# Residue replacements in a minibinder against a bacterial (2Fe-2S)-binding protein

The target is a bacterial (2Fe-2S)-binding protein.

Target sequence: MAESHRVDLVAAFPPGERRIVVPFRGRAGIGVFNIAGAYHALRNICPHKSGPLCTGRVTGRAIATAPPSGRPLDDAGYQIERDGEIIRCPWHLWEFEIATGRCLVDPTVRVKTYPTAIEDGWVVVYADEADLPPQP

Starting binder sequence: PVSSESFFDDEEIFQFKENMLDLAEENPKEAREFVKSQRRWLTNFIENEDDDDDDDVEGFFSKEEAEIMLEALEMLSEYIDERLRQ

The predicted pose of the binder on its target:
């Protein structure tokens, strides 16, 4: 019974990429994301309706900006905040913070996360925080 | 809880189809590969439904519901292939 899984070599897993690990902890798998050198692991199951969450688009949160004209009813622009930190489920477009699993629109909803570590040049995902070896 | 009749309501099926179609119209080449990946995922999910390590998930769609979604994805794949031949 595996308590951990080697995902990929650090050298082969640059920032902005993801890996979906199957089979480890269920048939849906675990998505592992490299965000600016930090590795985050999420269950590949959307808590909304069980779609394959980690296959979705990585994006940020669109934030309305003031209209360029300064007039209240003119077309407002949008800008992306936290780009690269949000995963959007492709089935119904629910969005979650990759680092925490927290749903953007409902903070009481969360995707299960898994601890990660770097061991012998590998990115490793663990089934549980208790299985993570002591970190130096 | 999961209803006794279905996991998805009609609006959820509709939104799934519309979101896939929107991707296909935005970028057919990307959509083709993505739709293929979704079909593989659903097929694997159906074929391995006895895996029980998801005990903290409240429920899953039925095989019948997955087959409805697979049929929609098959039709969409044909649409995308037609678009790419033009």
């Amino acid at each position: 019974m595996a308590e951990s899984h080697r995902v990929d070599l650090v050298a082969a897993f640059p920032p902005g990429e993801r890996r979906i690990v199957v089979p480890f902890r269920g048939r849906a798998g675990i998505g592992v994301f490299n965000i600016a050198g930090a590795y985050h692991a999420l269950r590949n199951i959307c808590p909304h309706k069980s779609g394959p969450l980690c296959t979705g688009r990585v994006t940020g949160r669109a934030i309305a900006t003031a209209p360029p004209s300064g007039r209240p009813l003119d077309d407002a622009g949008y800008q992306i905040e936290r780009d690269g930190e949000i995963i959007r489920c492709p089935w119904h477009l629910w969005e979650f913070e990759i680092a925490t699993g927290r749903c953007l629109v409902d903070p009481t909803v969360r995707v299960k996360t898994y601890p990660t570590a770097i061991e012998d040049g590998w990115v490793v995902v663990y089934a549980d925080e208790a299985d993570l070896p002591p970190q130096p | 809880p999961v209803s006794s009749e279905s996991f998805f309501d009609d609006e959820e099926i509709f939104q799934f189809k519309e979101n896939m179609l929107d991707l296909a119209e935005e970028n057919p080449k990307e959509a083709r590969e993505f739709v293929k990946s979704q079909r593989r995922w659903l097929t694997n999910f159906i074929e391995n439904e006895d895996d029980d390590d998801d005990d903290d998930v409240e429920g899953f769609f039925s095989k019948e519901e997955a087959e409805i979604m697979l049929e929609a994805l098959e039709m969409l794949s044909e649409y995308i292939d037609e678009r790419l031949r033009q």

All structures and outcomes here are computed predictions, and none is a laboratory measurement.

## Trial 1: L42Q

Leu42, in the binder's second helix, packs against target Trp91. With glutamine there, the modelled interaction gets much weaker, and the starting design remains the baseline. No reliable pose emerges, probably because a polar amide is a poor substitute for leucine against the indole ring.

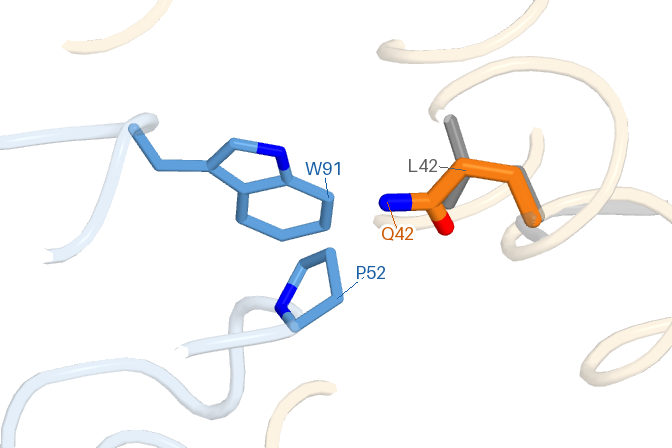
L42Q overlaid on the earlier pose near target Pro52 and Trp91, with the old side chain gray, the new one orange and target residues blue. Dashes in these pictures mark polar contacts in a single prediction; the description keeps to bonds found in a majority of the models.

## Trial 2: L42N

The same leucine beside target Trp91 becomes asparagine. This variant scores far below the baseline and is dropped. Its placement is again uncertain, and the matching results for two amide lengths suggest a need for hydrophobic character.

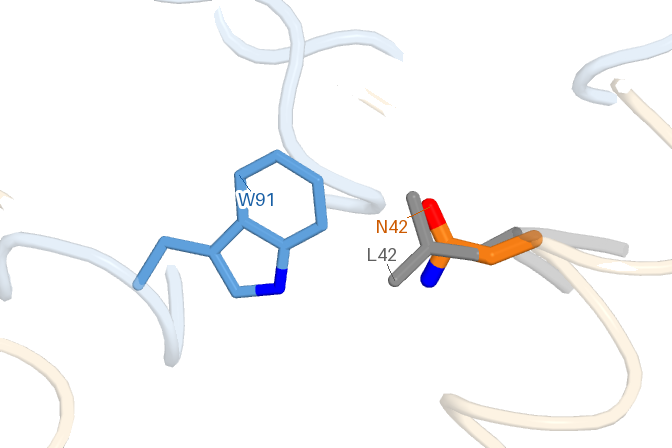
L42N overlaid on the earlier pose beside target Trp91.

## Trial 3: F34L

Binder Phe34, in the second helix, rests on target Thr55 and Pro90. Leucine makes the modelled interaction stronger, and the variant becomes the baseline. Leu34 keeps the Pro90 contact, while binder Asp52 gains a salt bridge to target Arg25 and binder Val57 meets target Ile45. The smaller hydrophobic side chain may let the surfaces settle together more easily.

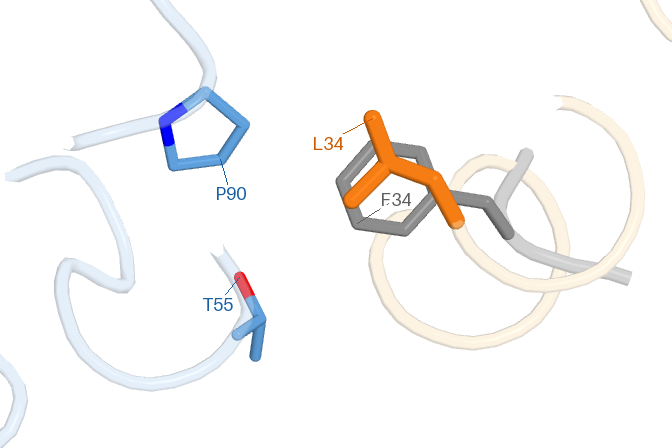
F34L with target Thr55 and Pro90.

## Trial 4: G59E

Gly59, in a binder loop, hydrogen-bonds through its backbone to target Ser50. Glutamate leaves computed binding about level, so the baseline stands. Glu59 only grazes Ser50, suggesting that the original bond is dispensable.

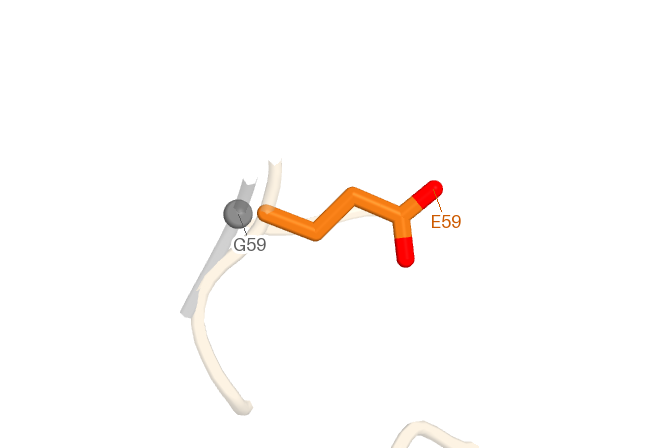
G59E, with no target residue near enough to draw.

## Trial 5: N19H, N48Y, D52E, D54V

Binder Asn19, in the first helix, hydrogen-bonds to the target's Trp91 backbone and touches Leu93, while binder Asn48 lies against target Arg27. In the binder loop, Asp52 engages target Arg25 and Gly26, and Asp54 pairs with target Arg43.

With all four replaced, the design is far less likely to bind, by the model, and is set aside. His19, Tyr48 and Glu52 still reach target Leu93, Arg27 and Arg25, respectively, but the links to the Trp91 backbone, Gly26 and Arg43 disappear. These losses may contribute, although no single replacement can be blamed.

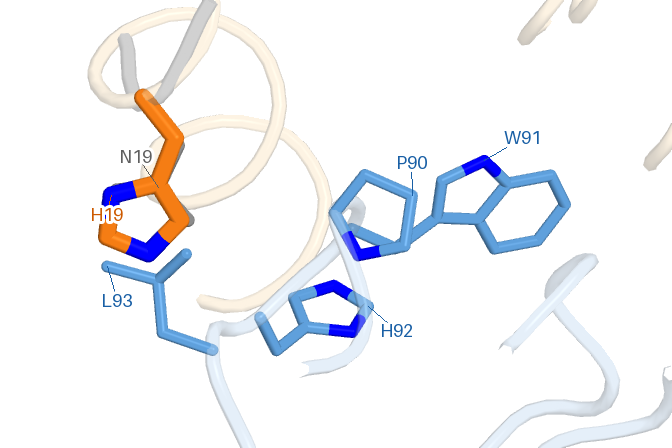
N19H with target Pro90, Trp91, His92 and Leu93.

## Trial 6: F61Q

Phe61, in a binder loop, packs against target Ser50 and Trp91. Computed binding goes down sharply with glutamine, and phenylalanine stays. Gln61 touches only Ser50, so the likely cost is the loss of nonpolar cover for Trp91.

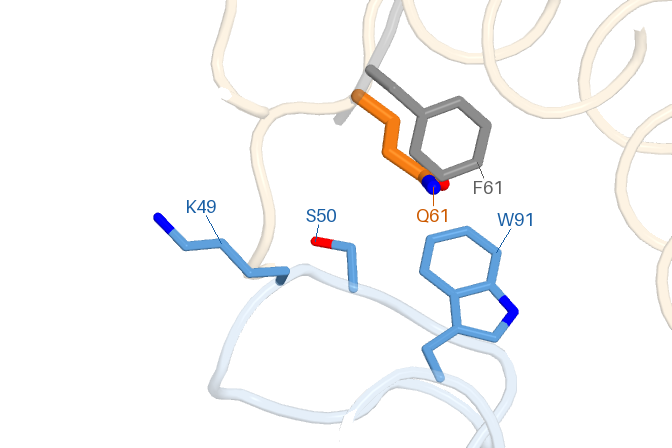
F61Q with target Lys49, Ser50 and Trp91.

## Trial 7: E47Q

Glu47, in the binder's second helix, has no lasting target contact. The glutamine variant scores about even with the baseline and is not adopted. Gln47 also stays clear of the target, which probably explains why the charge matters little.

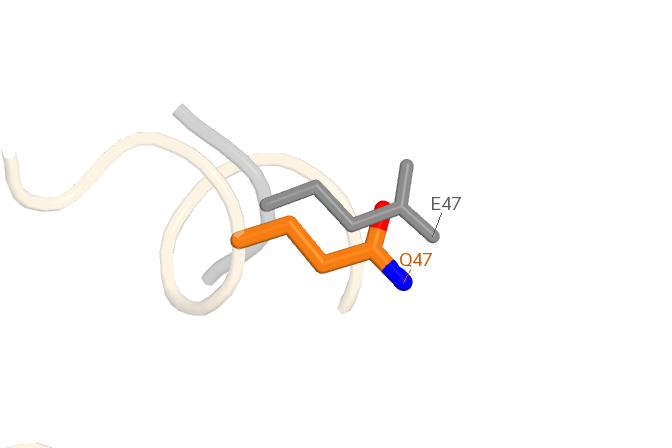
E47Q, with no target residue within drawing range.

## Trial 8: E12H

Glu12, in the binder's first helix, forms a salt bridge with target Lys49 and a backbone hydrogen bond to target His92. Histidine makes the modelled interaction weaker and is not retained. His12 packs against both residues and keeps the backbone bond, but the salt bridge is gone and binder Phe7 loses its hold on target Lys49 and Ser50. Packing apparently cannot make up for the charge.

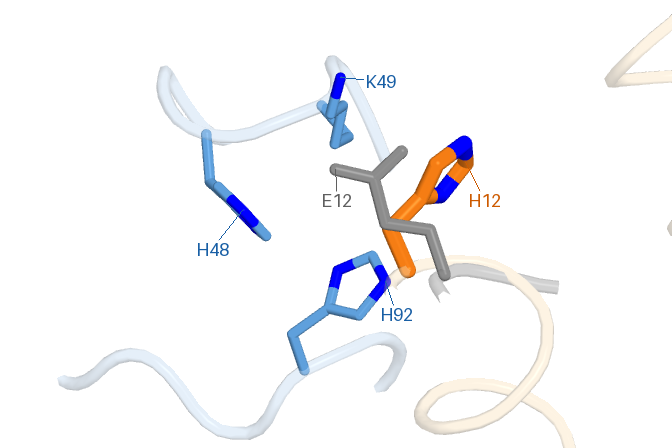
E12H with target His48, Lys49 and His92.

## Trial 9: E12A

Binder Glu12, the partner of target Lys49 and His92, now becomes alanine. The variant scores below the baseline, so glutamate remains. Only the backbone bond to His92 survives at this position. Both histidine and alanine preserve that bond, which points to the salt bridge as the missing contribution.

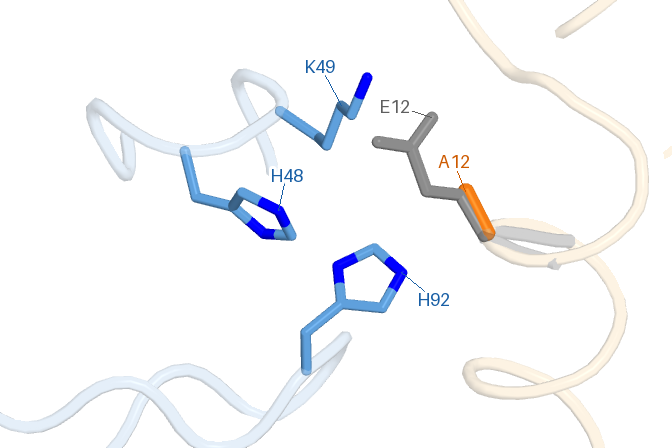
E12A with target His48, Lys49 and His92.

## Trial 10: E12R, E26M, Q38E, F60P

In the binder's first helix, Glu12 and Glu26 pair with target Lys49 and Arg57, respectively. Binder Gln38, in the second helix, hydrogen-bonds to target Thr55 and Trp91, and binder loop residue Phe60 lies on target Ile45 and Ser50.

Computed binding goes down steeply, and the set is discarded. The model finds no dependable arrangement. Placing arginine near Lys49 could cause repulsion, but the four effects cannot be separated.

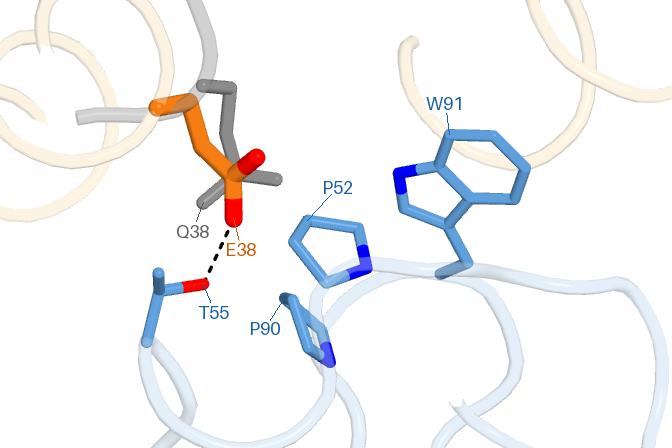
Q38E with target Pro52, Thr55, Pro90 and Trp91.

## Trial 11: F7V, E30D, W41R, D53N

In the binder's loops, Phe7 contacts target Lys49 and Ser50, and Asp53 pairs with target Arg27. In its second helix, Glu30 pairs with target Arg57, and Trp41 packs against target Pro52 and Trp91.

The modelled interaction gets much weaker, leaving the baseline unchanged. Val7 and Asp30 make no persistent contact, and Asn53 merely brushes target Arg25. Arg41 touches target Ala28 and bonds to the Ser50 backbone. Lost aromatic packing and salt bridges may both contribute.

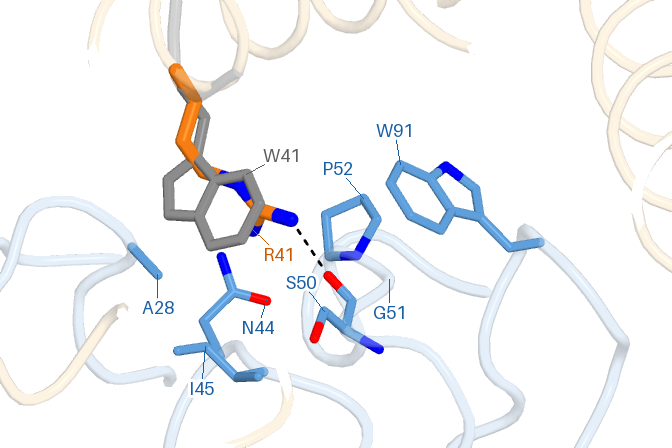
W41R, with the old binder overlaid on the new pose, near target Ala28, Ser50, Pro52 and Trp91.

## Trial 12: F7N, F8L, D52F, D54I

All four positions lie in binder loops. Phe7 contacts target Lys49 and Ser50, and Phe8 packs against target Lys49 and Trp91. Asp52 engages target Arg25 and Gly26, and Asp54 pairs with target Arg43.

This design is more likely to bind, by the model, and becomes the baseline. Asn7 keeps the backbone bond to Lys49, and Leu8 preserves the packing at its position. Phe52 lies against target Arg27 and Ala28, while Ile54 only skims target Arg43 and Ile45. Binder Trp41 leaves target Trp91 and gains contacts with Gly51 and the Ala28 backbone. Closer packing around this target loop may outweigh the lost salt bridges, though no replacement is tested alone.

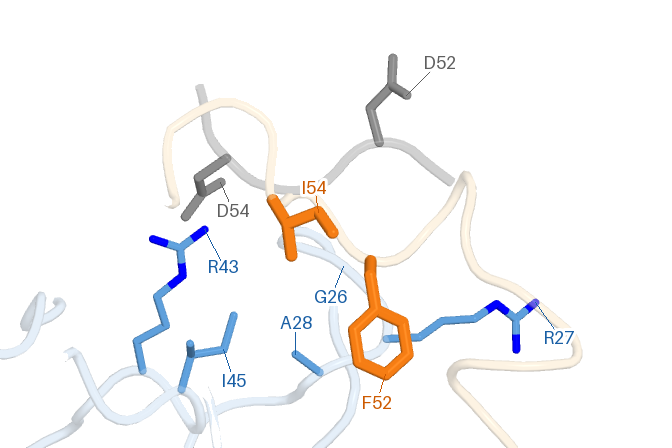
D52F and D54I, with the old binder overlaid on the new pose, near target Arg27, Ala28, Arg43 and Ile45.

## Trial 13: F16Y, E30D, L42M, N48Q

Binder Phe16, in the first helix, and Leu42 both pack against target Trp91. Binder Glu30 pairs with target Arg57, and binder Asn48 touches target Arg27.

The combination scores far below the baseline and is not kept. No trustworthy pose is available to explain why. Each replacement is chemically mild, but two adjoin Trp91, where shape may be tightly constrained.

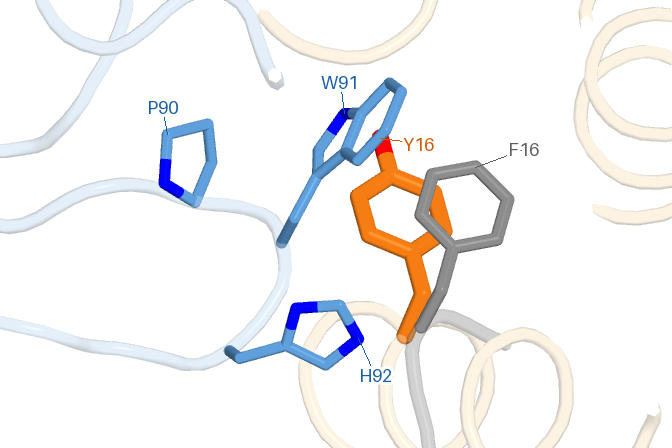
F16Y overlaid on the earlier pose near target Pro90, Trp91 and His92.

## Trial 14: F16I, L42H, F52D, F60I

Binder Phe16 and Leu42 cover target Trp91. In the binder loop, Phe52 rests on target Arg27 and Ala28, and Phe60 on target Ile45 and Ser50.

Computed binding goes down by a large margin, so the baseline holds. The pose shifts, with Ile16 against target Trp91 and His92, His42 and Asp52 making only faint contact, and Ile60 making none consistently. Reduced hydrophobic packing at several sites is a plausible cause.

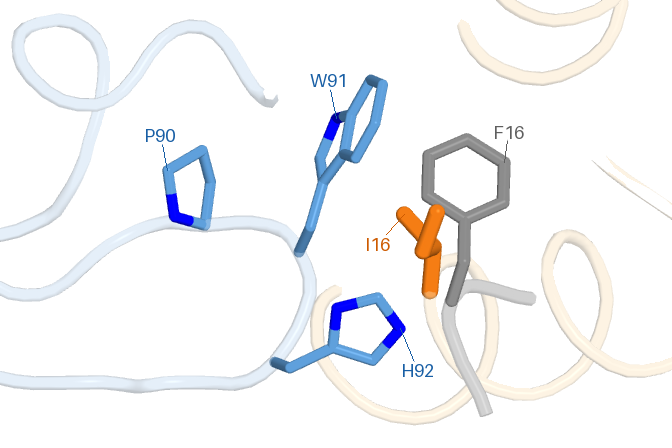
F16I with target Pro90, Trp91 and His92.

## Trial 15: N44L

Asn44, in the binder's second helix, packs against target Arg27 and hydrogen-bonds to its backbone. With leucine the modelled interaction is essentially unchanged, and asparagine stays. Leu44 keeps the packing without the bond, suggesting that either kind of side chain serves.

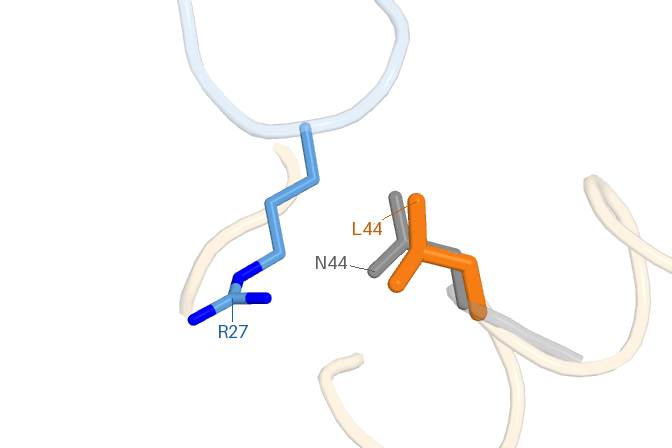
N44L with target Arg27.

## Trial 16: E5M

Glu5, in the binder's N-terminal loop, makes no regular target contact. The methionine variant is about as likely to bind, by the model, and is not carried forward. Met5 likewise has no steady partner, which probably accounts for the tolerance.

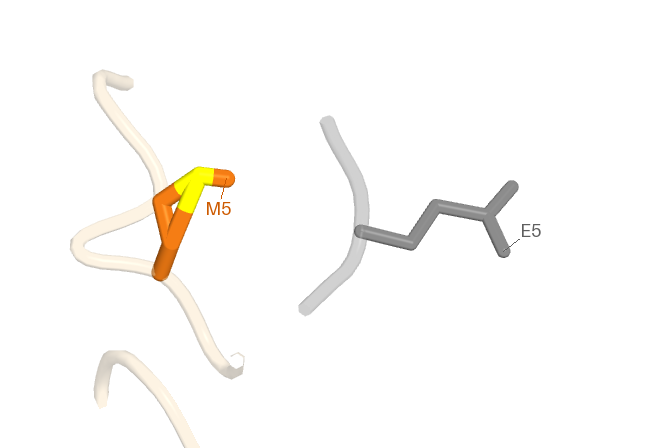
E5M, with the old binder overlaid on the new pose and no target residue close enough to show.

## Final design and target preferences

The best design comes from trial 12 and carries F7N, F8L, F34L, D52F and D54I. It scores far above the starting design, with a confidently predicted interface.

Final binder sequence: PVSSESNLDDEEIFQFKENMLDLAEENPKEARELVKSQRRWLTNFIENEDDFDIDDVEGFFSKEEAEIMLEALEMLSEYIDERLRQ

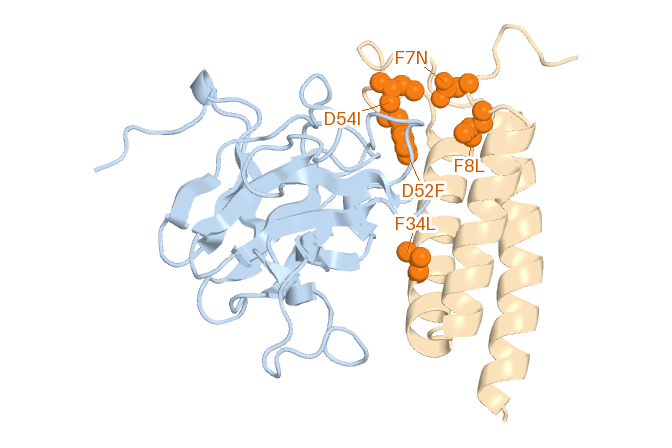
The final complex, with the target pale blue, the binder pale orange and side chains that differ from the start as orange spheres.

The predictions favor a hydrophobic enclosure for target Trp91, formed by binder Leu8, Phe16, Leu42, Phe61 and Met69 and edged by hydrogen bonds from Asn19 and Gln38. Single replacements support this most directly at positions 42 and 61. They also favor an acidic residue at binder position 12, facing target Lys49, and leucine over phenylalanine at position 34, beside target Pro90.

Other features rest on grouped replacements: aromatic binder residues at 41, 52 and 60, against target Pro52, Arg27 and Ile45, respectively, and glutamates at 26 and 30, facing target Arg57. Binder positions 5, 44, 47 and 59 tolerate the replacements tried, without predicted gain. The model argues most clearly against swapping the hydrophobic side chains around Trp91 for polar ones, and against removing the negative charge opposite Lys49.